# An antibody Fv against a Pseudomonas immunity protein 63 domain

The Fv covered a largely helical face of its target, an immunity protein 63 domain-containing protein from Pseudomonas, and reached onto the adjoining loops. This surface mixed aromatic and aliphatic side chains with charges of both signs.

Target sequence: MEINSGEFDYVCSERGFEIYRRRTASLDELLYWIISSVAFKLASDYELANRIFGVDSRRLIFSKYISILGQVNEEWEKKASDEVKLILINAPYSDA

Starting Fv: VH: EVQLQQSGAELVKPGASVKLSCTASGFTITFSYMHWVKQRPEQGLEWIGRIIPRFGVTRYDPKFQGKATITADTSSNSAYLQVSSLTSEDTAVYYCARSKPGGYAMDYWGQGTSVTVSS VL: DIQMTQTTSSLSASLGDRVTISCRASQDVEIALNWYQQKPDGTVKLLIYYAKKLQSGVPSRFSGSGSGTDYSLTISNLEQEDVATYFCQQGYSQLLTFGGGTKLEIK

This is the structural model for those sequences.
């Protein structure tokens, strides 16, 4: 986390290389970005351990992702659900 | 029209690093699975790893852990591969690709970038 | 990790032939098996995904079959443009792996 001119920068780095950067003045939004990235990694690991034959992996990933965020913050659960809806508009589920 | 345009050929010295780019058009990489694949001369395809740009979540084959770094810049709609501590073993063509999420089928590929490591 | 084996590294056939390329996984990959064509110029395209689904724009003379650990790509009515190397790839594991490839030539 970096703080510049009354704003927060969320910086994701790996082995000293910056992967991405976002800027916000809202602490809640900063925390959402941090926690949502962790939640998505956990949901992805969960799906890989619990794969369902012939099913779009995102069904389990998104369900678990939203659930994890809902355990932390009700508003974040809704934000994640809304984001997933936007993703699915452009890339609907596709089972085998 | 979906396209993945990769940066040009690289001639580099051992011990150096190289950073390859892959720019998408016809779709936004933000919510896509973006992969990098290595092919040594006269050899098969090797999966290096992938990134999900929205979340910054990466996954690598253990063989490339510490050697390769995958990044993305959603504002330029580009993914990157950095290969460090270059040796002759790193001489290869490197491809970027987008995959479908459910079975990781790579439905669109870049044209490949040739990297030659020579002393 | 999951090893993918294509025992035939090179295959020679005639125009109009029906050819079958085999791929075996070291464990059940539950139809998360994809096929790719790499042309001599290096161009790579997806042909088949989920073992048997034809990718958009791919000629219907390409088909996939199999389940569990054993999968096949079939090219019916072989054409000159099918000269390429064919790779299988599993998408079951978080660590994706490719088969060694089968180079197809026309005699």
């Amino acid at each position: 986390m970096e703080i510049n001119s009354g704003e927060f920068d969320y910086v994701c780095s790996e082995r000293g290389f910056e992967i991405y950067r976002r800027r916000t003045a809202s602490l809640d939004e900063l925390l959402y970005w941090i926690i949502s990235s962790v939640a998505f990694k956990l949901a992805s690991d969960y799906e890989l351990a619990n794969r369902i034959f012939g099913v779009d992996s995102r069904r389990l990933i998104f369900s678990k992702y939203i659930s994890i965020l809902g355990q932390v913050n009700e508003e974040w659960e809704k934000k994640a659900s809304d984001e997933v809806k936007l993703i699915l508009i452009n890339a609907p589920y596709s089972d085998a | 029209e979906v396209q993945l345009q990769q940066s040009g050929a690289e001639l580099v010295k051992p011990g150096a690093s190289v950073k390859l780019s892959c720019t998408a058009s016809g779709f936004t990489i933000t919510f896509s699975y973006m992969h990098w694949v290595k092919q040594r001369p006269e050899q098969g395809l090797e999966w290096i790893g992938r990134i999900i740009p929205r979340f910054g979540v990466t996954r690598y084959d253990p063989k490339f852990q510490g050697k390769a770094t995958i990044t993305a810049d959603t504002s330029s709609n580009s993914a990157y591969l950095q290969v460090s501590s270059l040796t002759s073993e790193d001489t290869a063509v490197y491809y970027c690709a987008r995959s479908k999420p459910g079975g990781y089928a790579m439905d669109y590929w870049g044209q490949g970038t040739s990297v030659t490591v020579s002393s | 990790d999951i090893q993918m084996t294509q025992t035939t590294s090179s295959l020679s056939a005639s125009l109009g032939d029906r050819v079958t390329i085999s791929c075996r996984a070291s464990q059940d990959v539950e139809i998360a098996l994809n096929w790719y064509q790499q042309k001599p110029d290096g161009t790579v395209k997806l042909l088949i995904y989920y073992a048997k689904k034809l990718q958009s724009g791919v000629p219907s003379r390409f088909s996939g079959s199999g389940s569990g650990t054993d999968y096949s790509l079939t090219i019916s009515n072989l054409e000159q443009e099918d000269v390429a190397t064919y790779f299988c790839q599993q998408g079951y594991s978080q660590l994706l792996t490719f088969g060694g490839g089968t180079k197809l030539e026309i005699k």

Every structure and outcome here came from computational prediction, and none was measured in an assay. Binder residues are marked HC (heavy chain) or LC (light chain) and numbered sequentially along each chain, without an antibody numbering scheme.

## CDR-H1 and CDR-L3

The first mutant was HC F31R, at a phenylalanine that lay against target E83 and I87. The substitution was predicted to reduce affinity, and the complex could not be modelled reliably. Arginine might in principle have paired with E83, but giving up a hydrophobic ring beside I87 probably cost more.

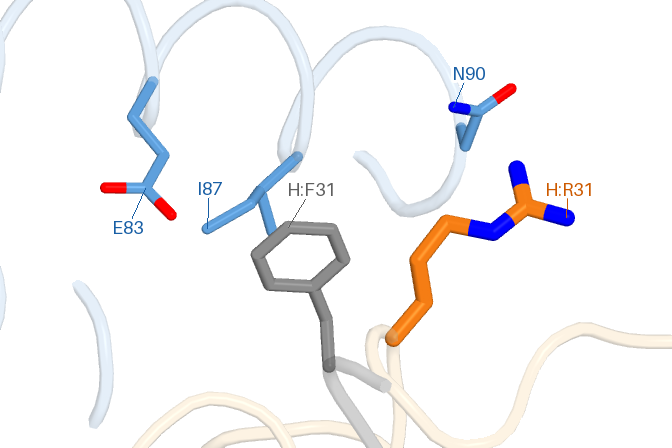
HC F31R overlaid on the earlier pose near target E83, I87 and N90, with the old side chain gray, the new one orange and target residues blue. Only one of the repeated predictions is pictured each time, with dashes for its possible hydrogen bonds; the text follows the consensus of the predictions, so the two can differ.

HC Y33P replaced a tyrosine that only grazed target I61. According to the model, binding decreased, and the Fv's placement became uncertain. So small a contact hardly explained the loss; proline, with its constrained backbone and missing amide hydrogen, may have distorted the base of the loop.

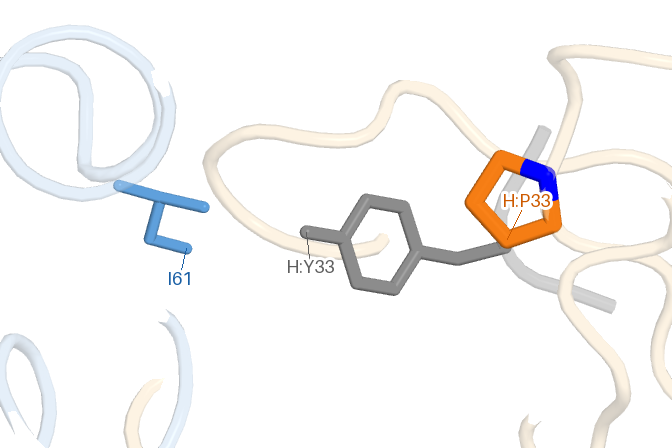
HC Y33P with target I61.

LC Q94R changed a glutamine resting on target L48. Its predicted affinity came out behind that of the starting design, with no dependable pose. A longer, charged side chain may have fitted poorly against the leucine, even with target D45 nearby.

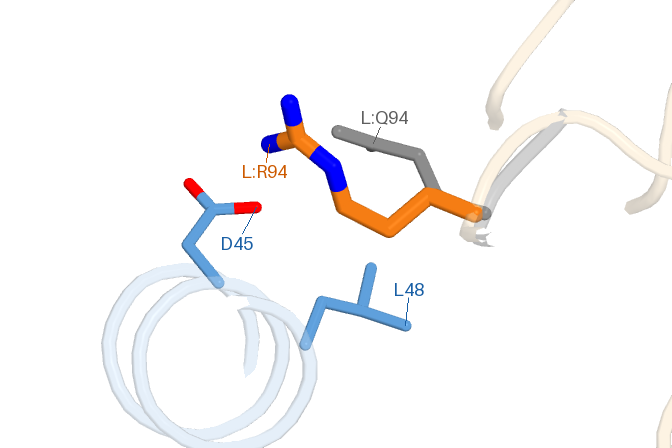
LC Q94R overlaid on the earlier pose, with target D45 and L48.

Next door, LC S93D altered a serine that had no consistent contact with the target. The substitution was computed to be roughly neutral, as might be expected away from the interface, although the uncertain pose left room for doubt. The serine was retained.

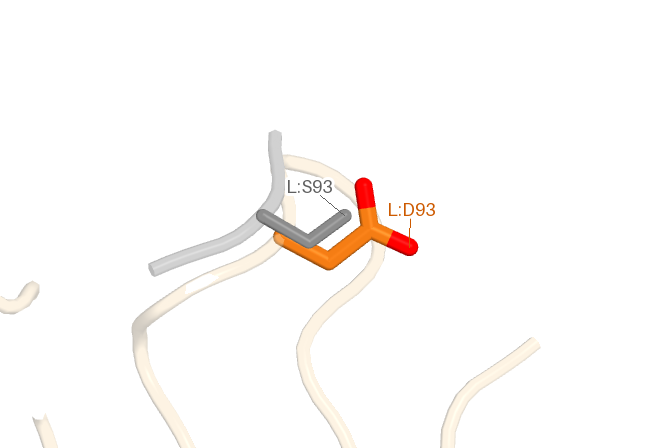
LC S93D, with no target residue near enough to be drawn.

## CDR-H2 and CDR-H3

HC F55I removed a ring that sat against target S37, F40 and Y65. The model indicated decreased binding and did not settle on a trustworthy arrangement. A short, branched side chain presumably could not reproduce the flat surface that phenylalanine offered its aromatic neighbours.

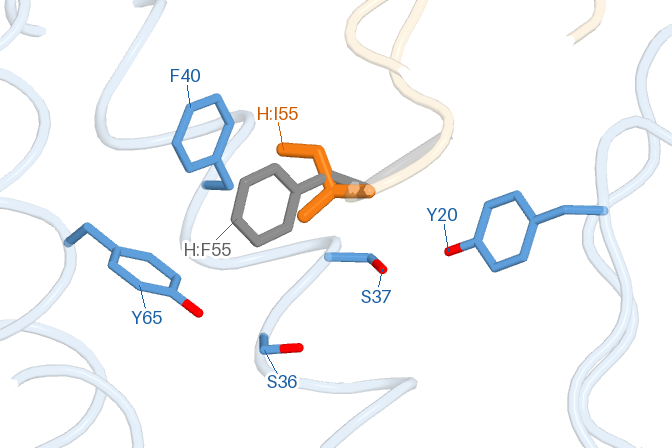
HC F55I overlaid on the earlier pose, with target S36, S37, F40 and Y65.

HC G102R added a long side chain where glycine had brushed target V55, D56 and S57. Against the starting design, its predicted affinity fell behind. No reliable structure emerged, but arginine may have been too large this close to the target's backbone.

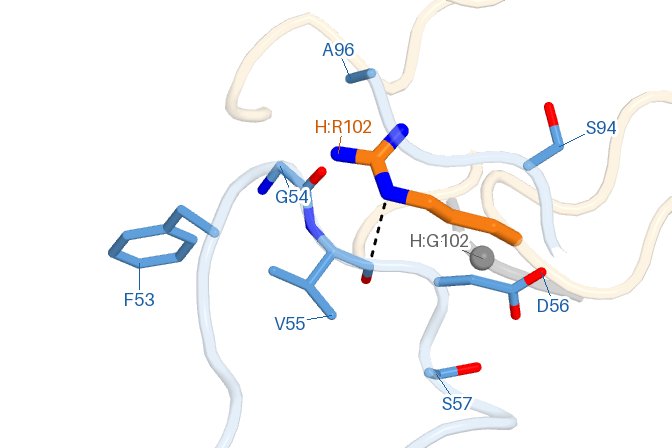
HC G102R with nearby target residues, including V55, D56, S57 and S94.

HC V57I lengthened a valine that leaned on target K41. This conservative change was predicted to reduce affinity, and it left the binding geometry unresolved. The contacts offered no explanation, though added bulk on a beta-branched side chain can be awkward to accommodate.

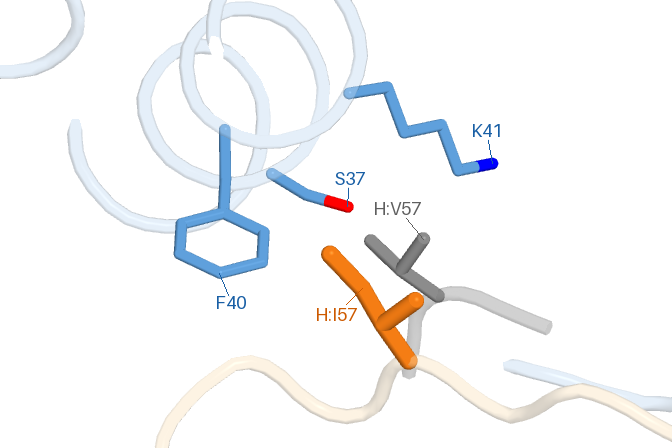
HC V57I with target S37, F40 and K41.

HC P101Y replaced a proline that lay on target R58 and hydrogen-bonded through its backbone to target S57. Modelled binding decreased, without a credible pose. The proline may have held CDR-H3 in shape, or there may have been no room for tyrosine.

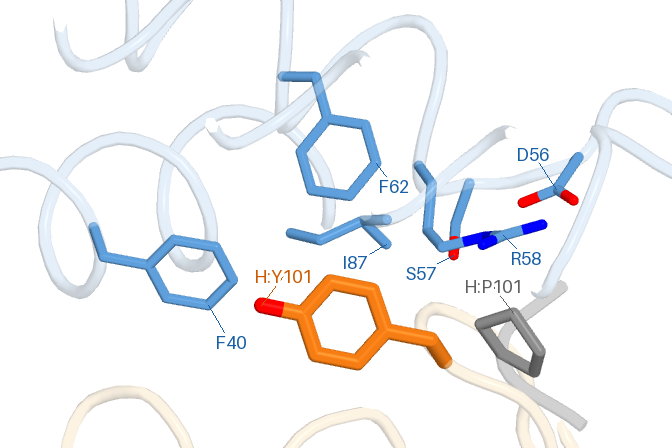
HC P101Y overlaid on the earlier pose, with target residues including S57, R58 and F62.

HC I52Y/P53M/R54K changed a run of CDR-H2 in which the isoleucine contacted target F40, the proline skimmed target Y20 and the arginine formed a salt bridge with target E83. In predicted affinity, the mutant trailed the starting design. Its pose was uncertain, and crowding at F40, a reshaped loop or a weaker salt bridge could each have contributed.

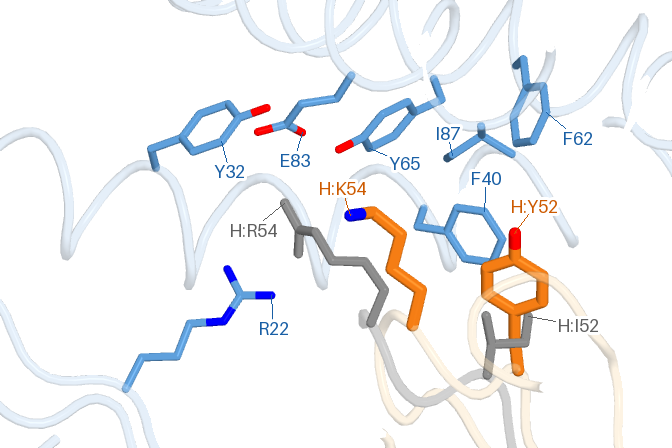
HC I52Y and R54K with target residues including F40, F62, Y65 and E83.

## Around target R51 and the flanking contacts

The next mutant combined HC V57L/G102N with LC G91D. The valine had touched target K41, the HC glycine had lightly met target V55 to S57, and the LC glycine had made a backbone hydrogen bond to target R51. Together the substitutions were predicted to enhance affinity greatly, and all were carried forward in the best design so far.

HC L57 now reached target F40 as well as K41. HC N102 lay against target D56 and S94, made a backbone-to-backbone hydrogen bond with S57 and also bonded to the S94 backbone. LC D91 kept the backbone bond to R51 and added a salt bridge. Elsewhere, HC F31 gained contact with F40 and HC Y104 a hydrogen bond to target E47. HC P101 traded its earlier contacts for a backbone bond to target R58, while LC K53 lost its bond to the target D95 backbone. Closer packing and better polar pairing probably both helped, but no single change could be credited.

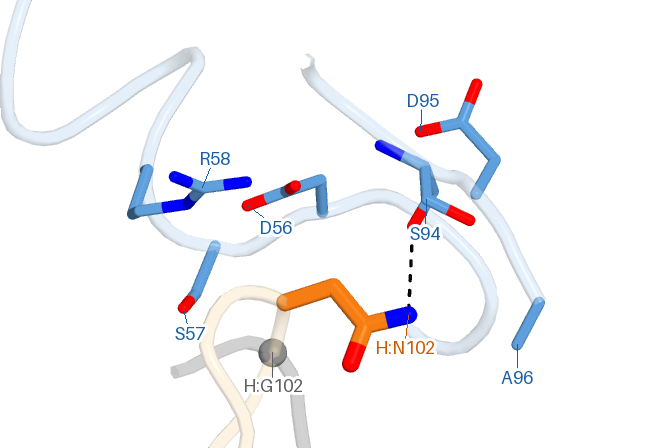
HC G102N with target residues including D56, S57, R58 and S94.

HC Y104F removed the hydroxyl from a tyrosine that hydrogen-bonded to target E47 and packed against E47, L48, R51 and S57. According to the model, binding decreased sharply. The phenylalanine only skimmed L48 and R51. The salt bridge from LC D91 and the contact of LC Y50 with target G54 also disappeared, although HC P101 regained its packing on R58. The hydroxyl seemed to anchor the ring and, through it, the neighbouring contacts.

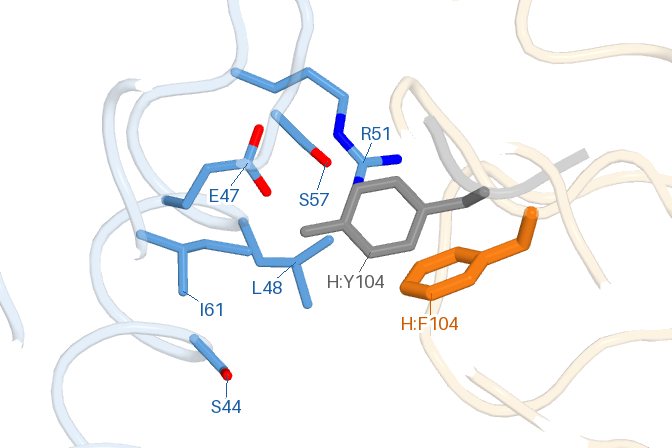
HC Y104F with target residues including E47, L48, R51 and S57.

HC T58I changed a threonine that hydrogen-bonded to target E14. Its predicted affinity came out behind that of the best design so far. Isoleucine found target I19, and HC Y60 switched its hydrogen bond from E14 to target R15, but HC F31 left F40 and HC Q82 left target F17. The new hydrophobic contact apparently did not repay these losses.

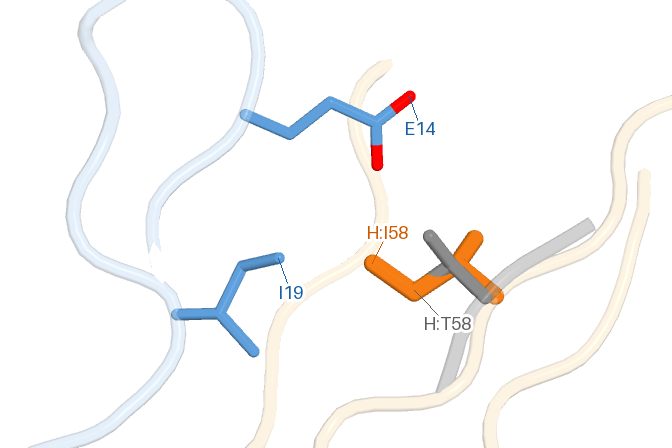
HC T58I with target E14 and I19.

HC Y104R returned to the tyrosine held between target E47, L48, R51 and S57. The substitution was predicted to reduce affinity. Arginine formed a salt bridge with E47 but brought its positive charge close to R51. LC Y92 gained a backbone bond to R51, whereas LC D91 lost its salt bridge, LC A32 its contact with target F53, and HC F31 its contact with F40. The site seemed to need both a ring and an uncharged hydrogen-bond donor, which tyrosine supplied together.

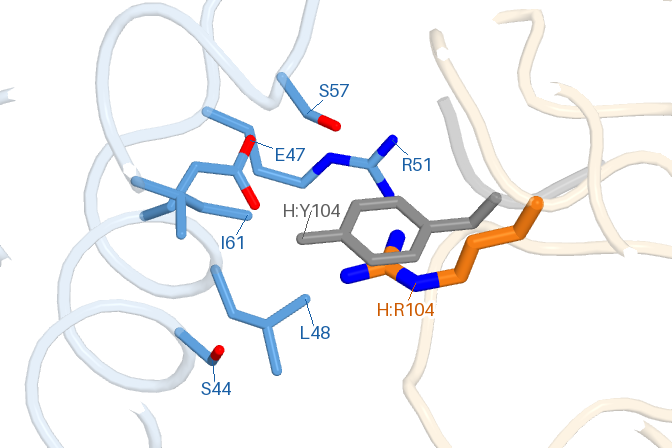
HC Y104R with target residues including E47, L48 and R51.

## The surface around target F40

HC F55Y added a hydroxyl to a ring that by now lay against target S36, S37, F40 and Y65, with a backbone hydrogen bond to target Y20. Modelled binding dropped steeply, and no convincing pose remained. The site may have lacked either space or a partner for the hydroxyl.

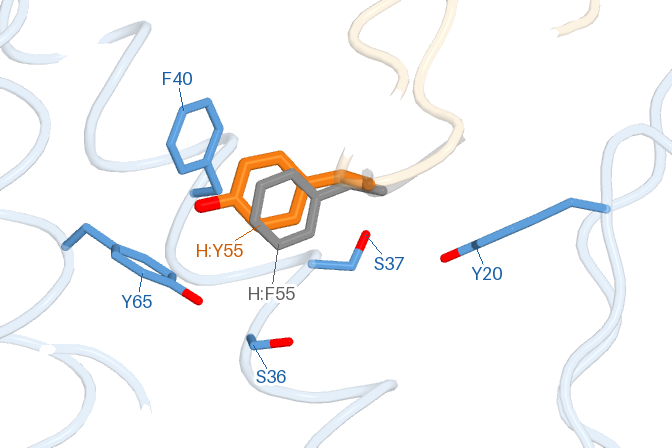
HC F55Y overlaid on the earlier pose, with target Y20, S36, S37, F40 and Y65.

HC F55M put a flexible chain in place of the same ring. Its predicted affinity fell far behind that of the best design so far. Methionine still touched S37, F40 and Y65, but no longer S36; the backbone bond moved from Y20 to S37, and HC F31 lost contact with target E83. Taken with the isoleucine and tyrosine mutants, this suggested a site fitted closely to phenylalanine's shape.

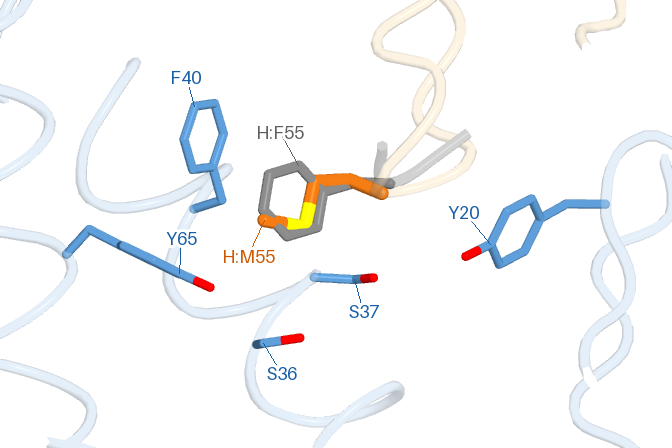
HC F55M with target Y20, S36, S37, F40 and Y65.

HC F31W enlarged a ring that now contacted target F40, F62, E83 and I87. The substitution was predicted to enhance affinity and was carried forward. Tryptophan kept those neighbours and also reached target Y65. Its broader face probably covered this mostly hydrophobic patch more fully, consistent with arginine's poor showing there.

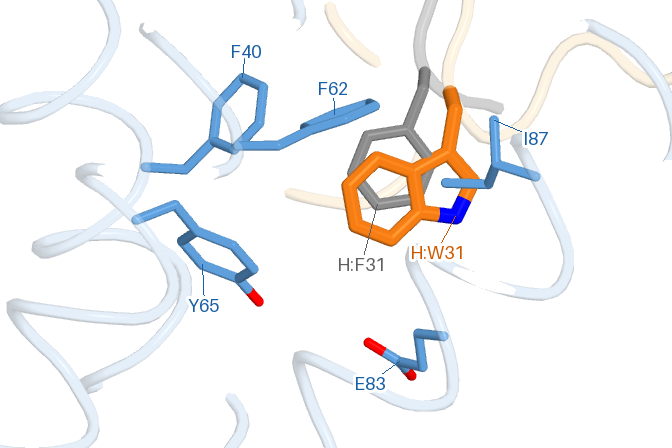
HC F31W with target F40, F62, Y65, E83 and I87.

In HC P53A/L57F/Y104W, the proline had barely met target Y20, the leucine had rested on target F40 and K41, and the tyrosine had bonded to target E47 while packing against L48, R51 and S57. The model predicted much weaker binding and gave no reliable pose. Loss of the tyrosine hydroxyl was a plausible cause given the earlier mutants, but could not be separated from the other changes.

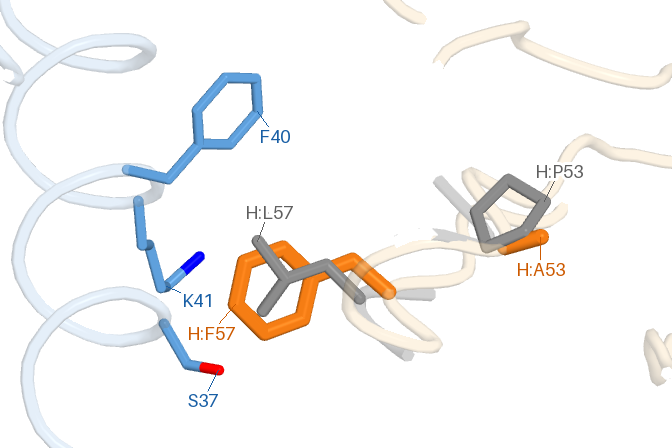
HC L57F and P53A with target S37, F40 and K41.

HC G56Y placed a ring where glycine had made glancing contact with target C12, I19 and Y20. Its predicted affinity came out ahead of that of the best design so far, and the change was kept. The tyrosine made no persistent target contact, however, and HC R54 lost its backbone hydrogen bond to Y20. The contacts did not account for the gain, which may have reflected a shift in the loop.

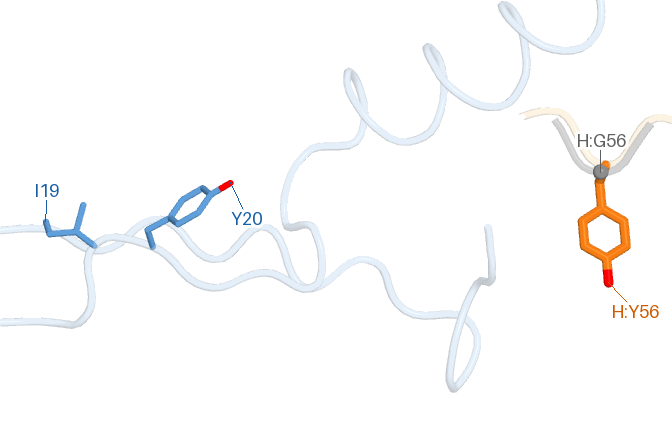
HC G56Y with target I19 and Y20.

## What the target wants from a binder

The best design overall carried HC F31W/G56Y/L57 in CDR-H1 and CDR-H2 (the leucine from V57L), HC G102N and LC G91D. It was predicted to bind far better than the starting Fv, and its interface was modelled with confidence.

Final Fv: VH: EVQLQQSGAELVKPGASVKLSCTASGFTITWSYMHWVKQRPEQGLEWIGRIIPRFYLTRYDPKFQGKATITADTSSNSAYLQVSSLTSEDTAVYYCARSKPNGYAMDYWGQGTSVTVSS VL: DIQMTQTTSSLSASLGDRVTISCRASQDVEIALNWYQQKPDGTVKLLIYYAKKLQSGVPSRFSGSGSGTDYSLTISNLEQEDVATYFCQQDYSQLLTFGGGTKLEIK

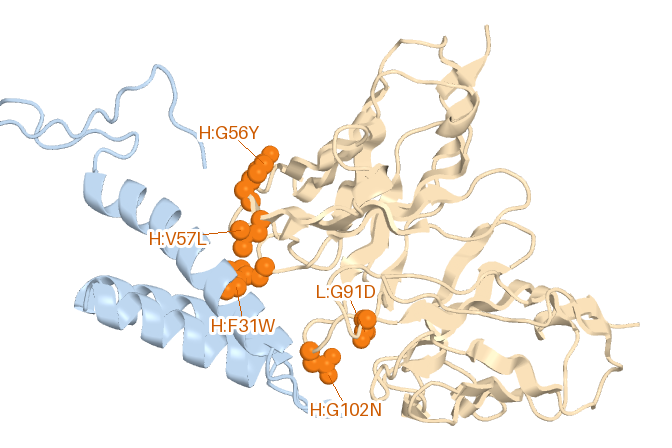
The final complex, with the target pale blue, the binder pale orange and the side chains that differ from the start as orange spheres.

The predictions favored close hydrophobic coverage of target F40 and its neighbours: tryptophan at HC 31 reaching F62, V84 and I87, phenylalanine specifically at HC 55 against S36, S37 and Y65, and aliphatic support from HC I52 and L57. They also favored tyrosine at HC 104, bonding to target E47 while lying against L48 and R51.

The preferred design paired LC D91 with target R51 and HC R54 with target E83, and used HC P101 and N102 to hydrogen-bond along the target at S57, R58 and S94. The leucine, asparagine and aspartate were supported only as a set, and the benefit of HC Y56 remained unexplained. LC residues 30 to 32 covered target F53, and LC Q94 rested on L48.

The predictions disfavored arginine at HC 31, 102 and 104 and at LC 94, even with an acidic target residue nearby. They also argued against proline at HC 33, tyrosine at HC 101 and isoleucine at HC 57 or 58. Among single changes, the heaviest predicted penalties came from altering the ring at HC 55 or removing the hydroxyl at HC 104.